# Side-chain edits in a minibinder against a RelE-family toxin

An arginine on a β-strand, with several lysines and a loop leucine in its neighbourhood, marked the site examined here. The target was the RelE-family toxin component of a toxin-antitoxin system from Lactobacillaceae, and the binder was a helical protein of 82 residues. All structures and binding outcomes were computed, not measured.

Target sequence: MEVNFYQAGCKNFFKKHVQQTDLIKSRITAAIDQERLTGMSKVKLASRHRVNGCPVYEFRLNLGKIGSARLAFTVANEQATVYFISSKLQKSSFSHDVERIIEKIC

Starting binder: SEEKELLALFDEVEDTLIALRRKTRSPRYKRELKYFLDRIEYLDDIVTAENLERIARRLRRVKAESRRVVAEARAEVERRAQ

In silico complex, binder last:
């Protein structure tokens, strides 16, 4: 499915990985597609708040040599939008950052 | 780095359990796999920069304790696929 990346939430992550941006986007797209096909068993809610009526999901993804990252995304009309990506270890720090990004949208 | 290694371990153990839980038809194996997944989720919830080694030890223990159900669920899935 098509995956869009919200600039304000994703730009800092991609700035750290300029040379791998296309690879990272491809892996994220494949991972979201795989979760849809396998019943979304890895995703959890990232926030109690919705974006344009859609629940915000999160999961952690292994990006190989780049390391592990968490991402927050919505799915609507067979498109996914990634609102935030971070390599932060702590889940609470990730959740806080997601809330700040969503607040700007809502 | 120690954080990178820990996150890789989380991914390894969690993905193995999720894949098997998805494939098994046994309600008992589904419950046992969920028990281990719930323990992993708790560790993910509490991990910080200050407790990395302690969390790594606990995660390795979950992996070790889950080995029997993983092996048995794999065998069940393989027999059914034949």
């Amino acid at each position: 499915m098509e995956v869009n990346f919200y600039q304000a939430g994703c730009k800092n992550f991609f700035k750290k990985h300029v040379q791998q941006t296309d690879l990272i986007k491809s892996r994220i797209t494949a991972a979201i597609d795989q979760e849809r096909l396998t019943g979304m068993s890895k995703v959890k809610l990232a926030s109690r708040h919705r974006v344009n009526g859609c629940p915000v999901y999160e999961f952690r993804l292994n990006l190989g040599k780049i390391g592990s990252a968490r991402l927050a995304f919505t799915v609507a009309n067979e498109q996914a939008t990634v609102y935030f990506i971070s390599s932060k270890l702590q889940k609470s720090s990730f959740s806080h950052d997601v809330e700040r990004i969503i607040e700007k949208i809502c | 780095s120690e954080e990178k290694e820990l996150l890789a371990l989380f991914d390894e153990v969690e993905d193995t359990l999720i894949a098997l839980r998805r494939k098994t038809r046994s309600p008992r194996y589904k419950r046992e796999l969920k028990y281990f997944l719930d323990r992993i989720e708790y560790l993910d919830d509490i991990v910080t920069a200050e407790n990395l080694e302690r969390i790594a030890r606990r995660l390795r223990r979950v992996k070790a304790e889950s080995r029997r159900v993983v092996a048995e669920a794999r065998a069940e899935v393989e027999r059914r696929a034949q």

Each mutant was made from the working design, meaning the best design up to that point. Edited positions always refer to the binder.

## 1. K to I at position 4 and I to V at position 18

Both edits lay in the first helix. The starting binder had no reliable placement on the target, so K4 and I18 had no assignable partners. The mutant came out behind in the prediction. It too lacked a dependable pose, leaving no contacts to explain the result.

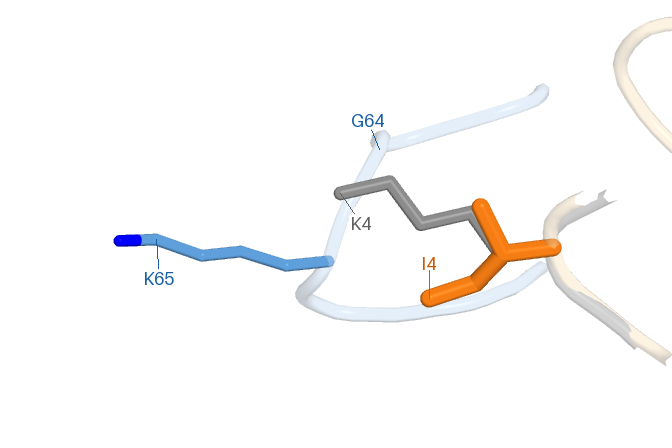
K to I at position 4 with target G64 and K65, showing the old side chain in gray, the new one in orange and target residues in blue. Here and below, any dashes link polar atoms that lie close in one sampled model; some don't hold up in repeat predictions, and the text doesn't count them.

## 2. L to T at position 7

Small, polar threonine replaced L7, a first-helix residue whose partners were unknown. The prediction put this mutant behind the starting binder. Its placement remained uncertain, although lost hydrophobic surface or threonine's poorer fit to a helix may have contributed.

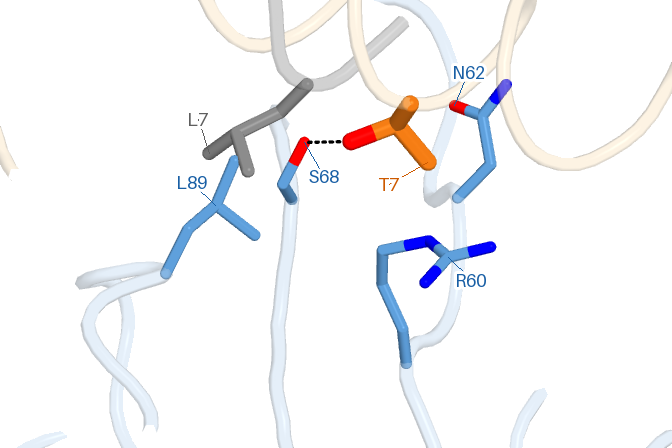
L to T at position 7, with target R60, N62, S68 and L89.

## 3. E to F at position 3 and E to Q at position 41

These edits removed an acid from each of the first two helices, neither with an established target contact. Together they came out behind in the prediction. No trustworthy pose emerged, and their effects could not be separated.

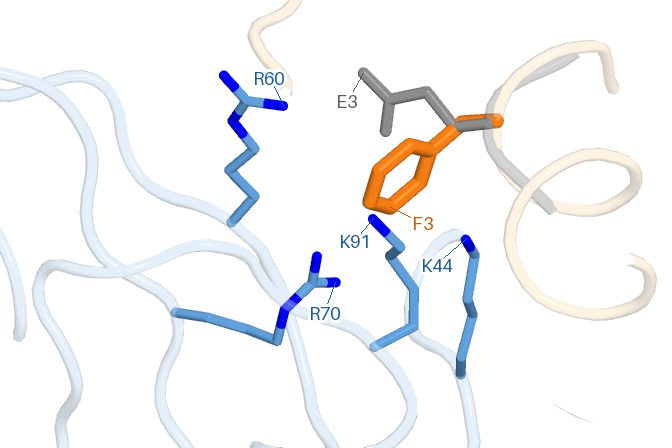
E to F at position 3, with target K44, R60, R70 and K91.

## 4. E to S at position 41

Serine replaced E41 in the second helix, where no contacts could yet be assigned. This mutant came out ahead in the prediction and became the working design. The binder now had a well-defined pose, in which its S41 hydrogen-bonded to target K44, partly through backbone. A short hydroxyl side chain probably fitted beside that lysine better than the longer glutamate, despite giving up a complementary charge.

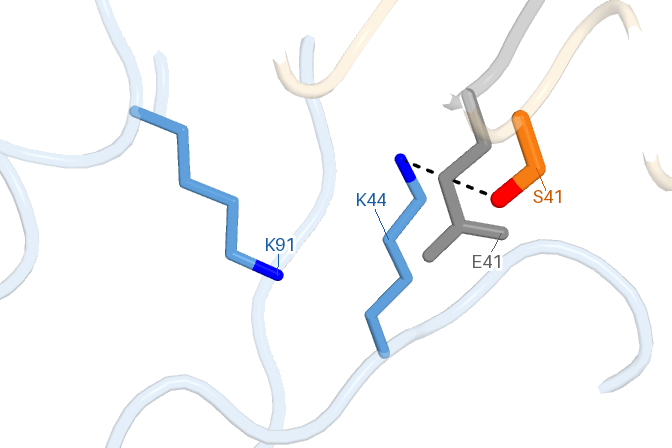
E to S at position 41, with target K44 and K91.

## 5. I to H at position 18

I18, in the first helix, rested against target K42 and was changed to histidine. The mutant came out far ahead in the prediction, and the edit was kept. H18 lay against the same lysine. Elsewhere, binder D11 gained a salt bridge to target R60, and binder E3 and L7 settled against target L89. L7 left target R60 and N62, while binder D44 lost a backbone hydrogen bond to target R70. A flat, polar ring may have suited the lysine's surroundings better than isoleucine, allowing the helix to seat differently.

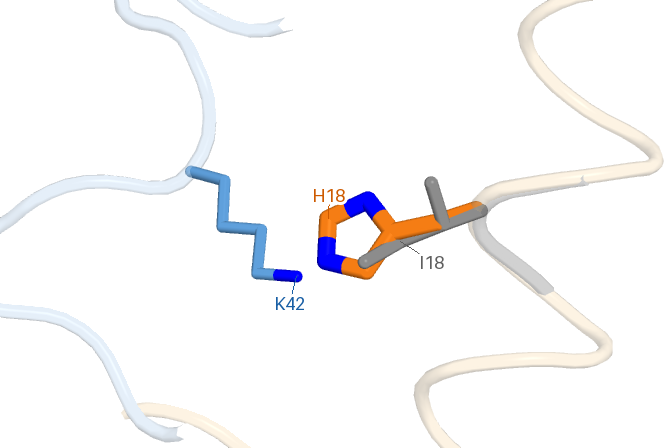
I to H at position 18, with target K42.

## 6. D to T at position 44

Threonine replaced D44 of the second helix, which formed salt bridges with target K44, R60 and R70 while lying near the like-charged target E58. In the prediction, the mutant fell far behind. It could no longer be placed reliably. Attraction to the basic cluster apparently outweighed any repulsion from the glutamate, and a neutral hydroxyl was probably a poor substitute.

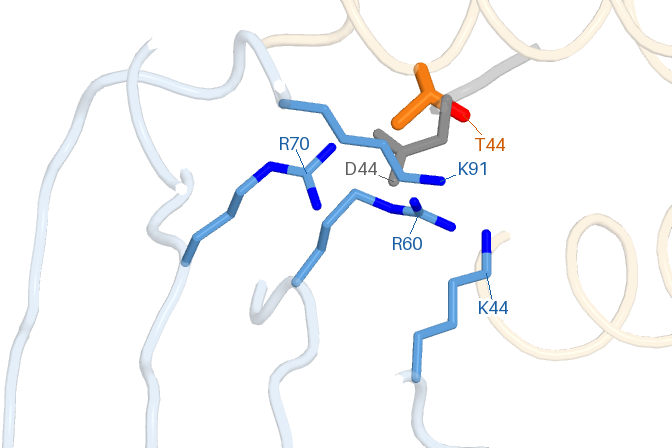
D to T at position 44, with target K44, R60, R70 and K91.

## 7. L to I at position 7 and D to A at position 15

Before these first-helix edits, L7 sat against target S68 and L89, and D15 hydrogen-bonded to target N62. The pair came out far behind in the prediction. With the pose now uncertain, the loss could have reflected isoleucine's different branching, the missing aspartate, or both.

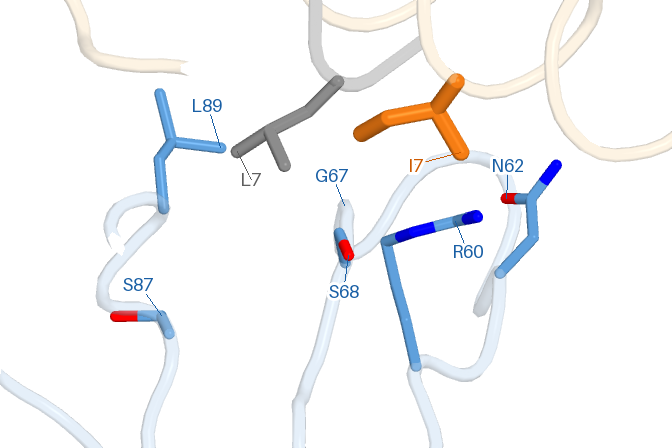
L to I at position 7, with target residues including R60, N62, S68 and L89.

## 8. L to Y at position 7 and R to F at position 22

Aromatic residues entered toward either end of the first helix, where L7 had contacted target S68 and L89, and R22 had leaned on target Q34 and T38. The prediction placed this mutant ahead, and both edits were carried forward. Y7 lay against target R60 and L89 and hydrogen-bonded to the L89 backbone, while F22 retained the contact with target T38.

Binder E3 exchanged its contact with target L89 for a hydrogen bond to target Q90. Binder D11 now hydrogen-bonded to target N62 instead of resting on it, and released target S68. Tyrosine's combination of a broad ring and a hydroxyl plausibly helped, but this mutant did not separate the two edits.

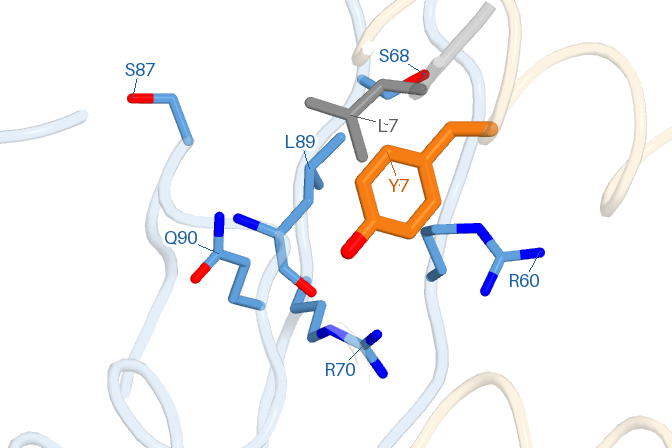
L to Y at position 7, with target residues including R60, S68, L89 and Q90.

## 9. D to A at position 45

D45 in the second helix, salt-bridged to target K44 and K91, was shortened to alanine. The result came out behind in the prediction. A45 only grazed target K91, and binder S41 and D44 lost their bonds to target K44. The aspartate may therefore have helped hold that lysine in place for its neighbours.

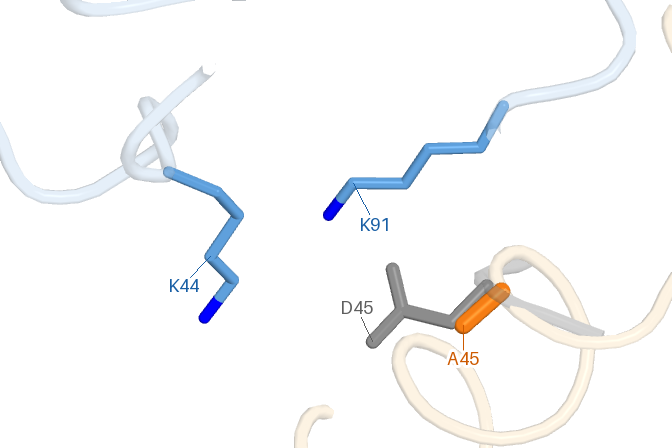
D to A at position 45, with target K44 and K91.

## 10. E to N at position 3

Asparagine replaced E3, which hydrogen-bonded to target Q90 from the start of the first helix. This mutant finished behind the working design in the prediction. N3 found no lasting partner, binder Y7 lost its bond to the target L89 backbone, and binder D45 lost its salt bridge to target K91. The shorter, neutral side chain probably could not secure this end of the binder against the target loop.

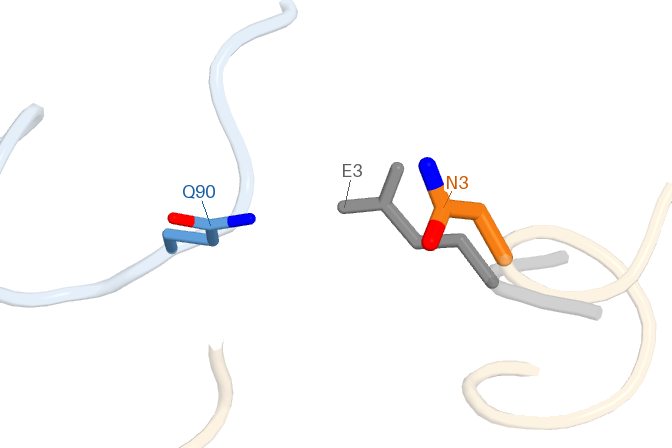
E to N at position 3, with target Q90.

## 11. E to Q at position 3 and D to S at position 45

Neutral polar residues replaced E3, the partner of target Q90, and D45, the partner of target K44 and K91. The prediction left the mutant far behind. No dependable pose remained. Removing two negative charges opposite a basic surface was a plausible cause, though the share of each edit was unknown.

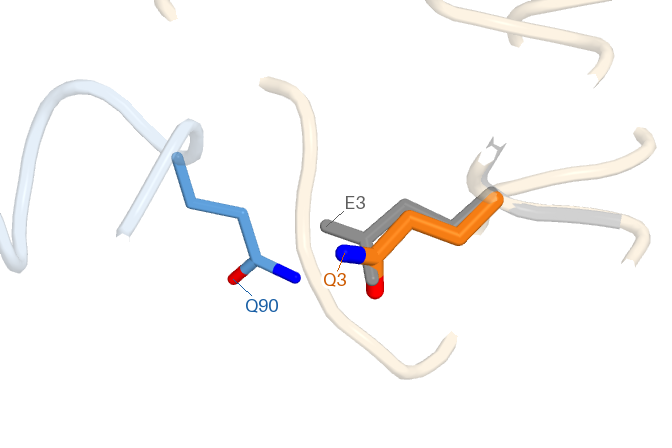
E to Q at position 3, with target Q90.

## 12. H to D at position 18

Aspartate took the place of H18, whose ring lay on target K42. The mutant came out far behind in the prediction. D18 made no persistent contact, despite its opposite charge to the lysine. Binder R21 gained a hydrogen bond to target S41, and binder D11 moved its hydrogen bond from target N62 to S68 while still resting on N62. Reach and packing surface seemed to matter more here than charge.

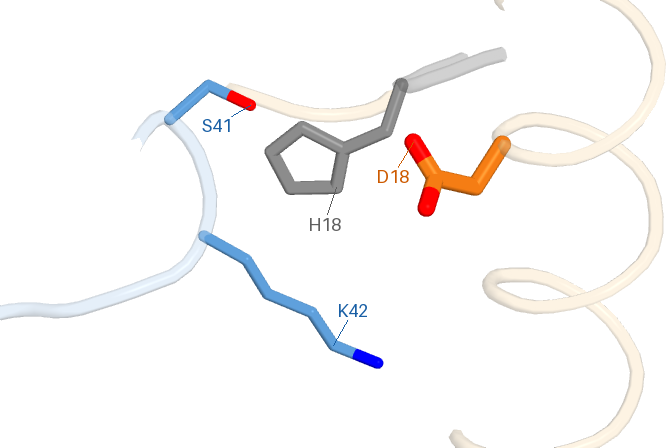
H to D at position 18, with target S41 and K42.

## 13. Y to I at position 7

Y7, which contacted target R60 and L89 and bonded to the L89 backbone, became isoleucine. This single edit put the mutant far behind in the prediction. I7 kept only the packing against target L89. Binder E3 shifted from target Q90 to L89, and binder D11 again moved its hydrogen bond from target N62 to S68. The result supported a role for tyrosine itself, probably because isoleucine had neither its reach nor its hydroxyl.

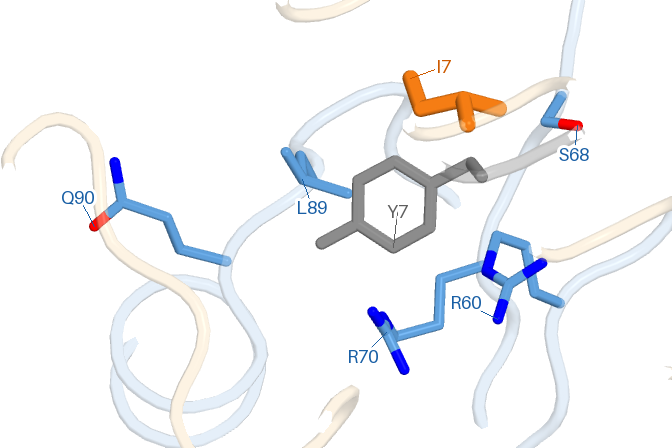
Y to I at position 7, with target R60, S68, R70, L89 and Q90.

## 14. F to W at position 10 and D to Q at position 15

Two first-helix residues were enlarged: F10, which rested on target R60, and D15, which by now only brushed target K42. Together the edits came out far behind in the prediction. The binder's placement became uncertain. Tryptophan may have crowded the arginine, but the lost charge at position 15 could also have mattered.

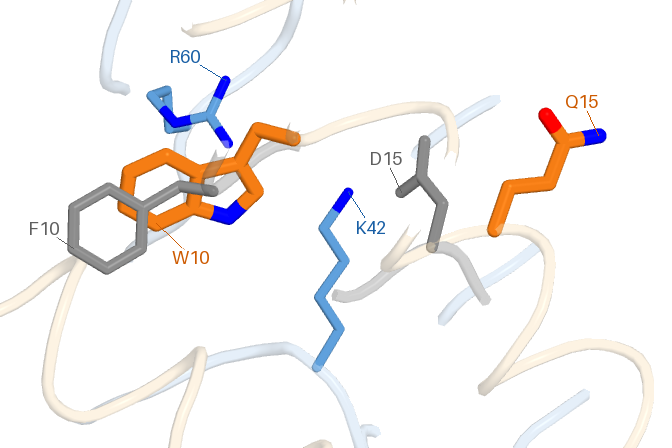
F to W at position 10 and D to Q at position 15, with target K42 and R60.

## 15. A to V at position 49

Valine replaced A49, a loop residue in marginal contact with target Q90. The prediction ranked the mutant behind. V49 touched that glutamine just as lightly, while binder D45 lost its salt bridge to target K91. The added bulk may have disturbed the neighbouring charge pair without supplying useful packing.

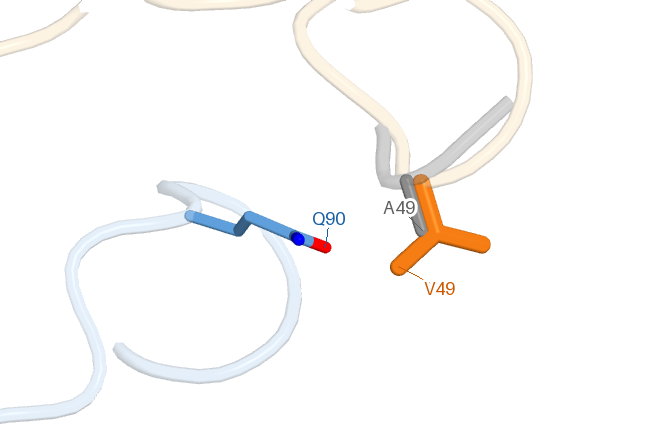
A to V at position 49, with target Q90.

## 16. F to Y at position 10 and A to N at position 49

These edits added polar groups at F10, which lay on target R60, and A49, which skimmed target Q90. The mutant came out behind in the prediction. Y10 stayed on the arginine, and N49 hydrogen-bonded to the glutamine. Target K42 gained packing from binder E14 and a salt bridge from binder D15, and binder H18 reached target S41. However, binder E14 lost its salt bridge to target R60, and binder D11 its hydrogen bond to target N62. Those central losses may have outweighed the gains, though neither edit was tested alone.

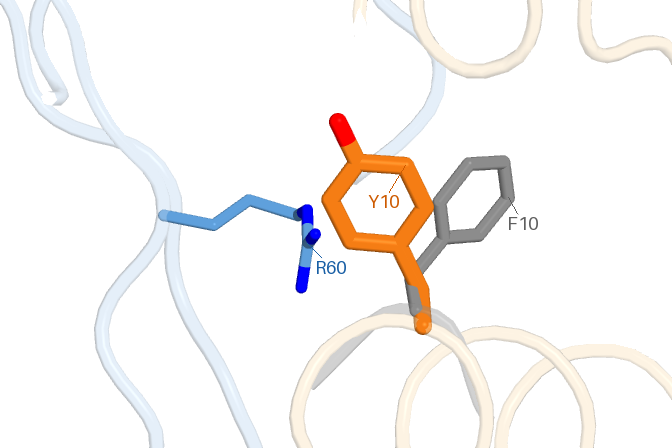
F to Y at position 10, with target R60.

## 17. E to L at position 3 and H to Q at position 18

Leucine replaced E3, which bonded to target Q90, and glutamine replaced H18, which rested on target K42. In the prediction this combination came out far behind. L3 had no stable partner, and Q18 only grazed target S41 and K42. The hydrogen bond of binder Y7 moved from the target L89 backbone to target R70, and that of binder D11 from target N62 to S68. The first helix had probably lost support at two distant points.

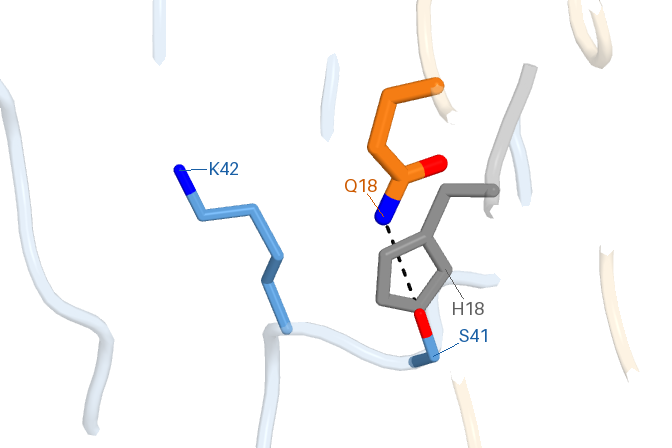
H to Q at position 18, with target S41 and K42.

## 18. D to L at position 11

D11, midway along the first helix, formed a salt bridge with target R60 and a hydrogen bond with target N62. Changing it to leucine left the mutant far behind in the prediction. L11 lay against target R60, L61 and N62, and binder S41 lost its backbone hydrogen bond with target K44. Nonpolar contact apparently could not replace a carboxylate's pairing with these polar side chains.

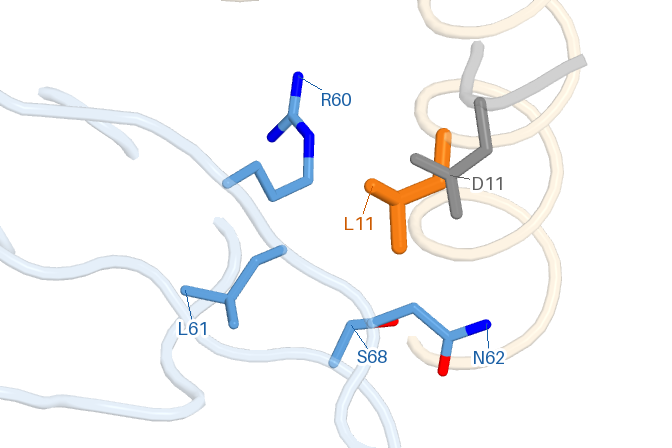
D to L at position 11, with target R60, L61, N62 and S68.

## The final design and what the predictions favored

Mutant 8 was the best design overall and came out far ahead of the starting binder in the prediction, with a confidently modelled interface. It carried L to Y at position 7, I to H at position 18, R to F at position 22 and E to S at position 41.

Final binder: SEEKELYALFDEVEDTLHALRFKTRSPRYKRELKYFLDRISYLDDIVTAENLERIARRLRRVKAESRRVVAEARAEVERRAQ

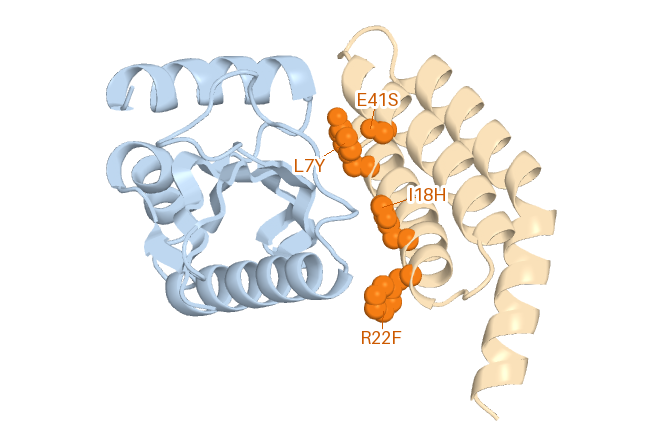
The whole final complex, with the target in pale blue, the binder in pale orange and the side chains that differ from the start as orange spheres.

The predictions favored a binder that met this basic site with acids and well-placed rings. On the first helix, D11 and E14 paired with target R60, while Y7 and F10 lay against it. Tyrosine at position 7 also reached the target L89 backbone, and glutamate at position 3 reached target Q90. Histidine at position 18 suited target K42 better than isoleucine or aspartate did. Binder F22 contacted target T38, although its own contribution was never isolated. On the second helix, the preferred arrangement was a small hydrogen-bonding residue at position 41, with aspartates at positions 44 and 45 facing target K44, R60, R70 and K91.

The predictions disfavored removing the acids at positions 3, 11, 44 and 45, giving up the rings at positions 7 and 18, or enlarging alanine to valine at position 49. Larger rings at position 10 and neutral residues at position 15 also fell behind, but were tested only alongside other edits. Additional contacts did not compensate in mutants that lost a salt bridge to target R60.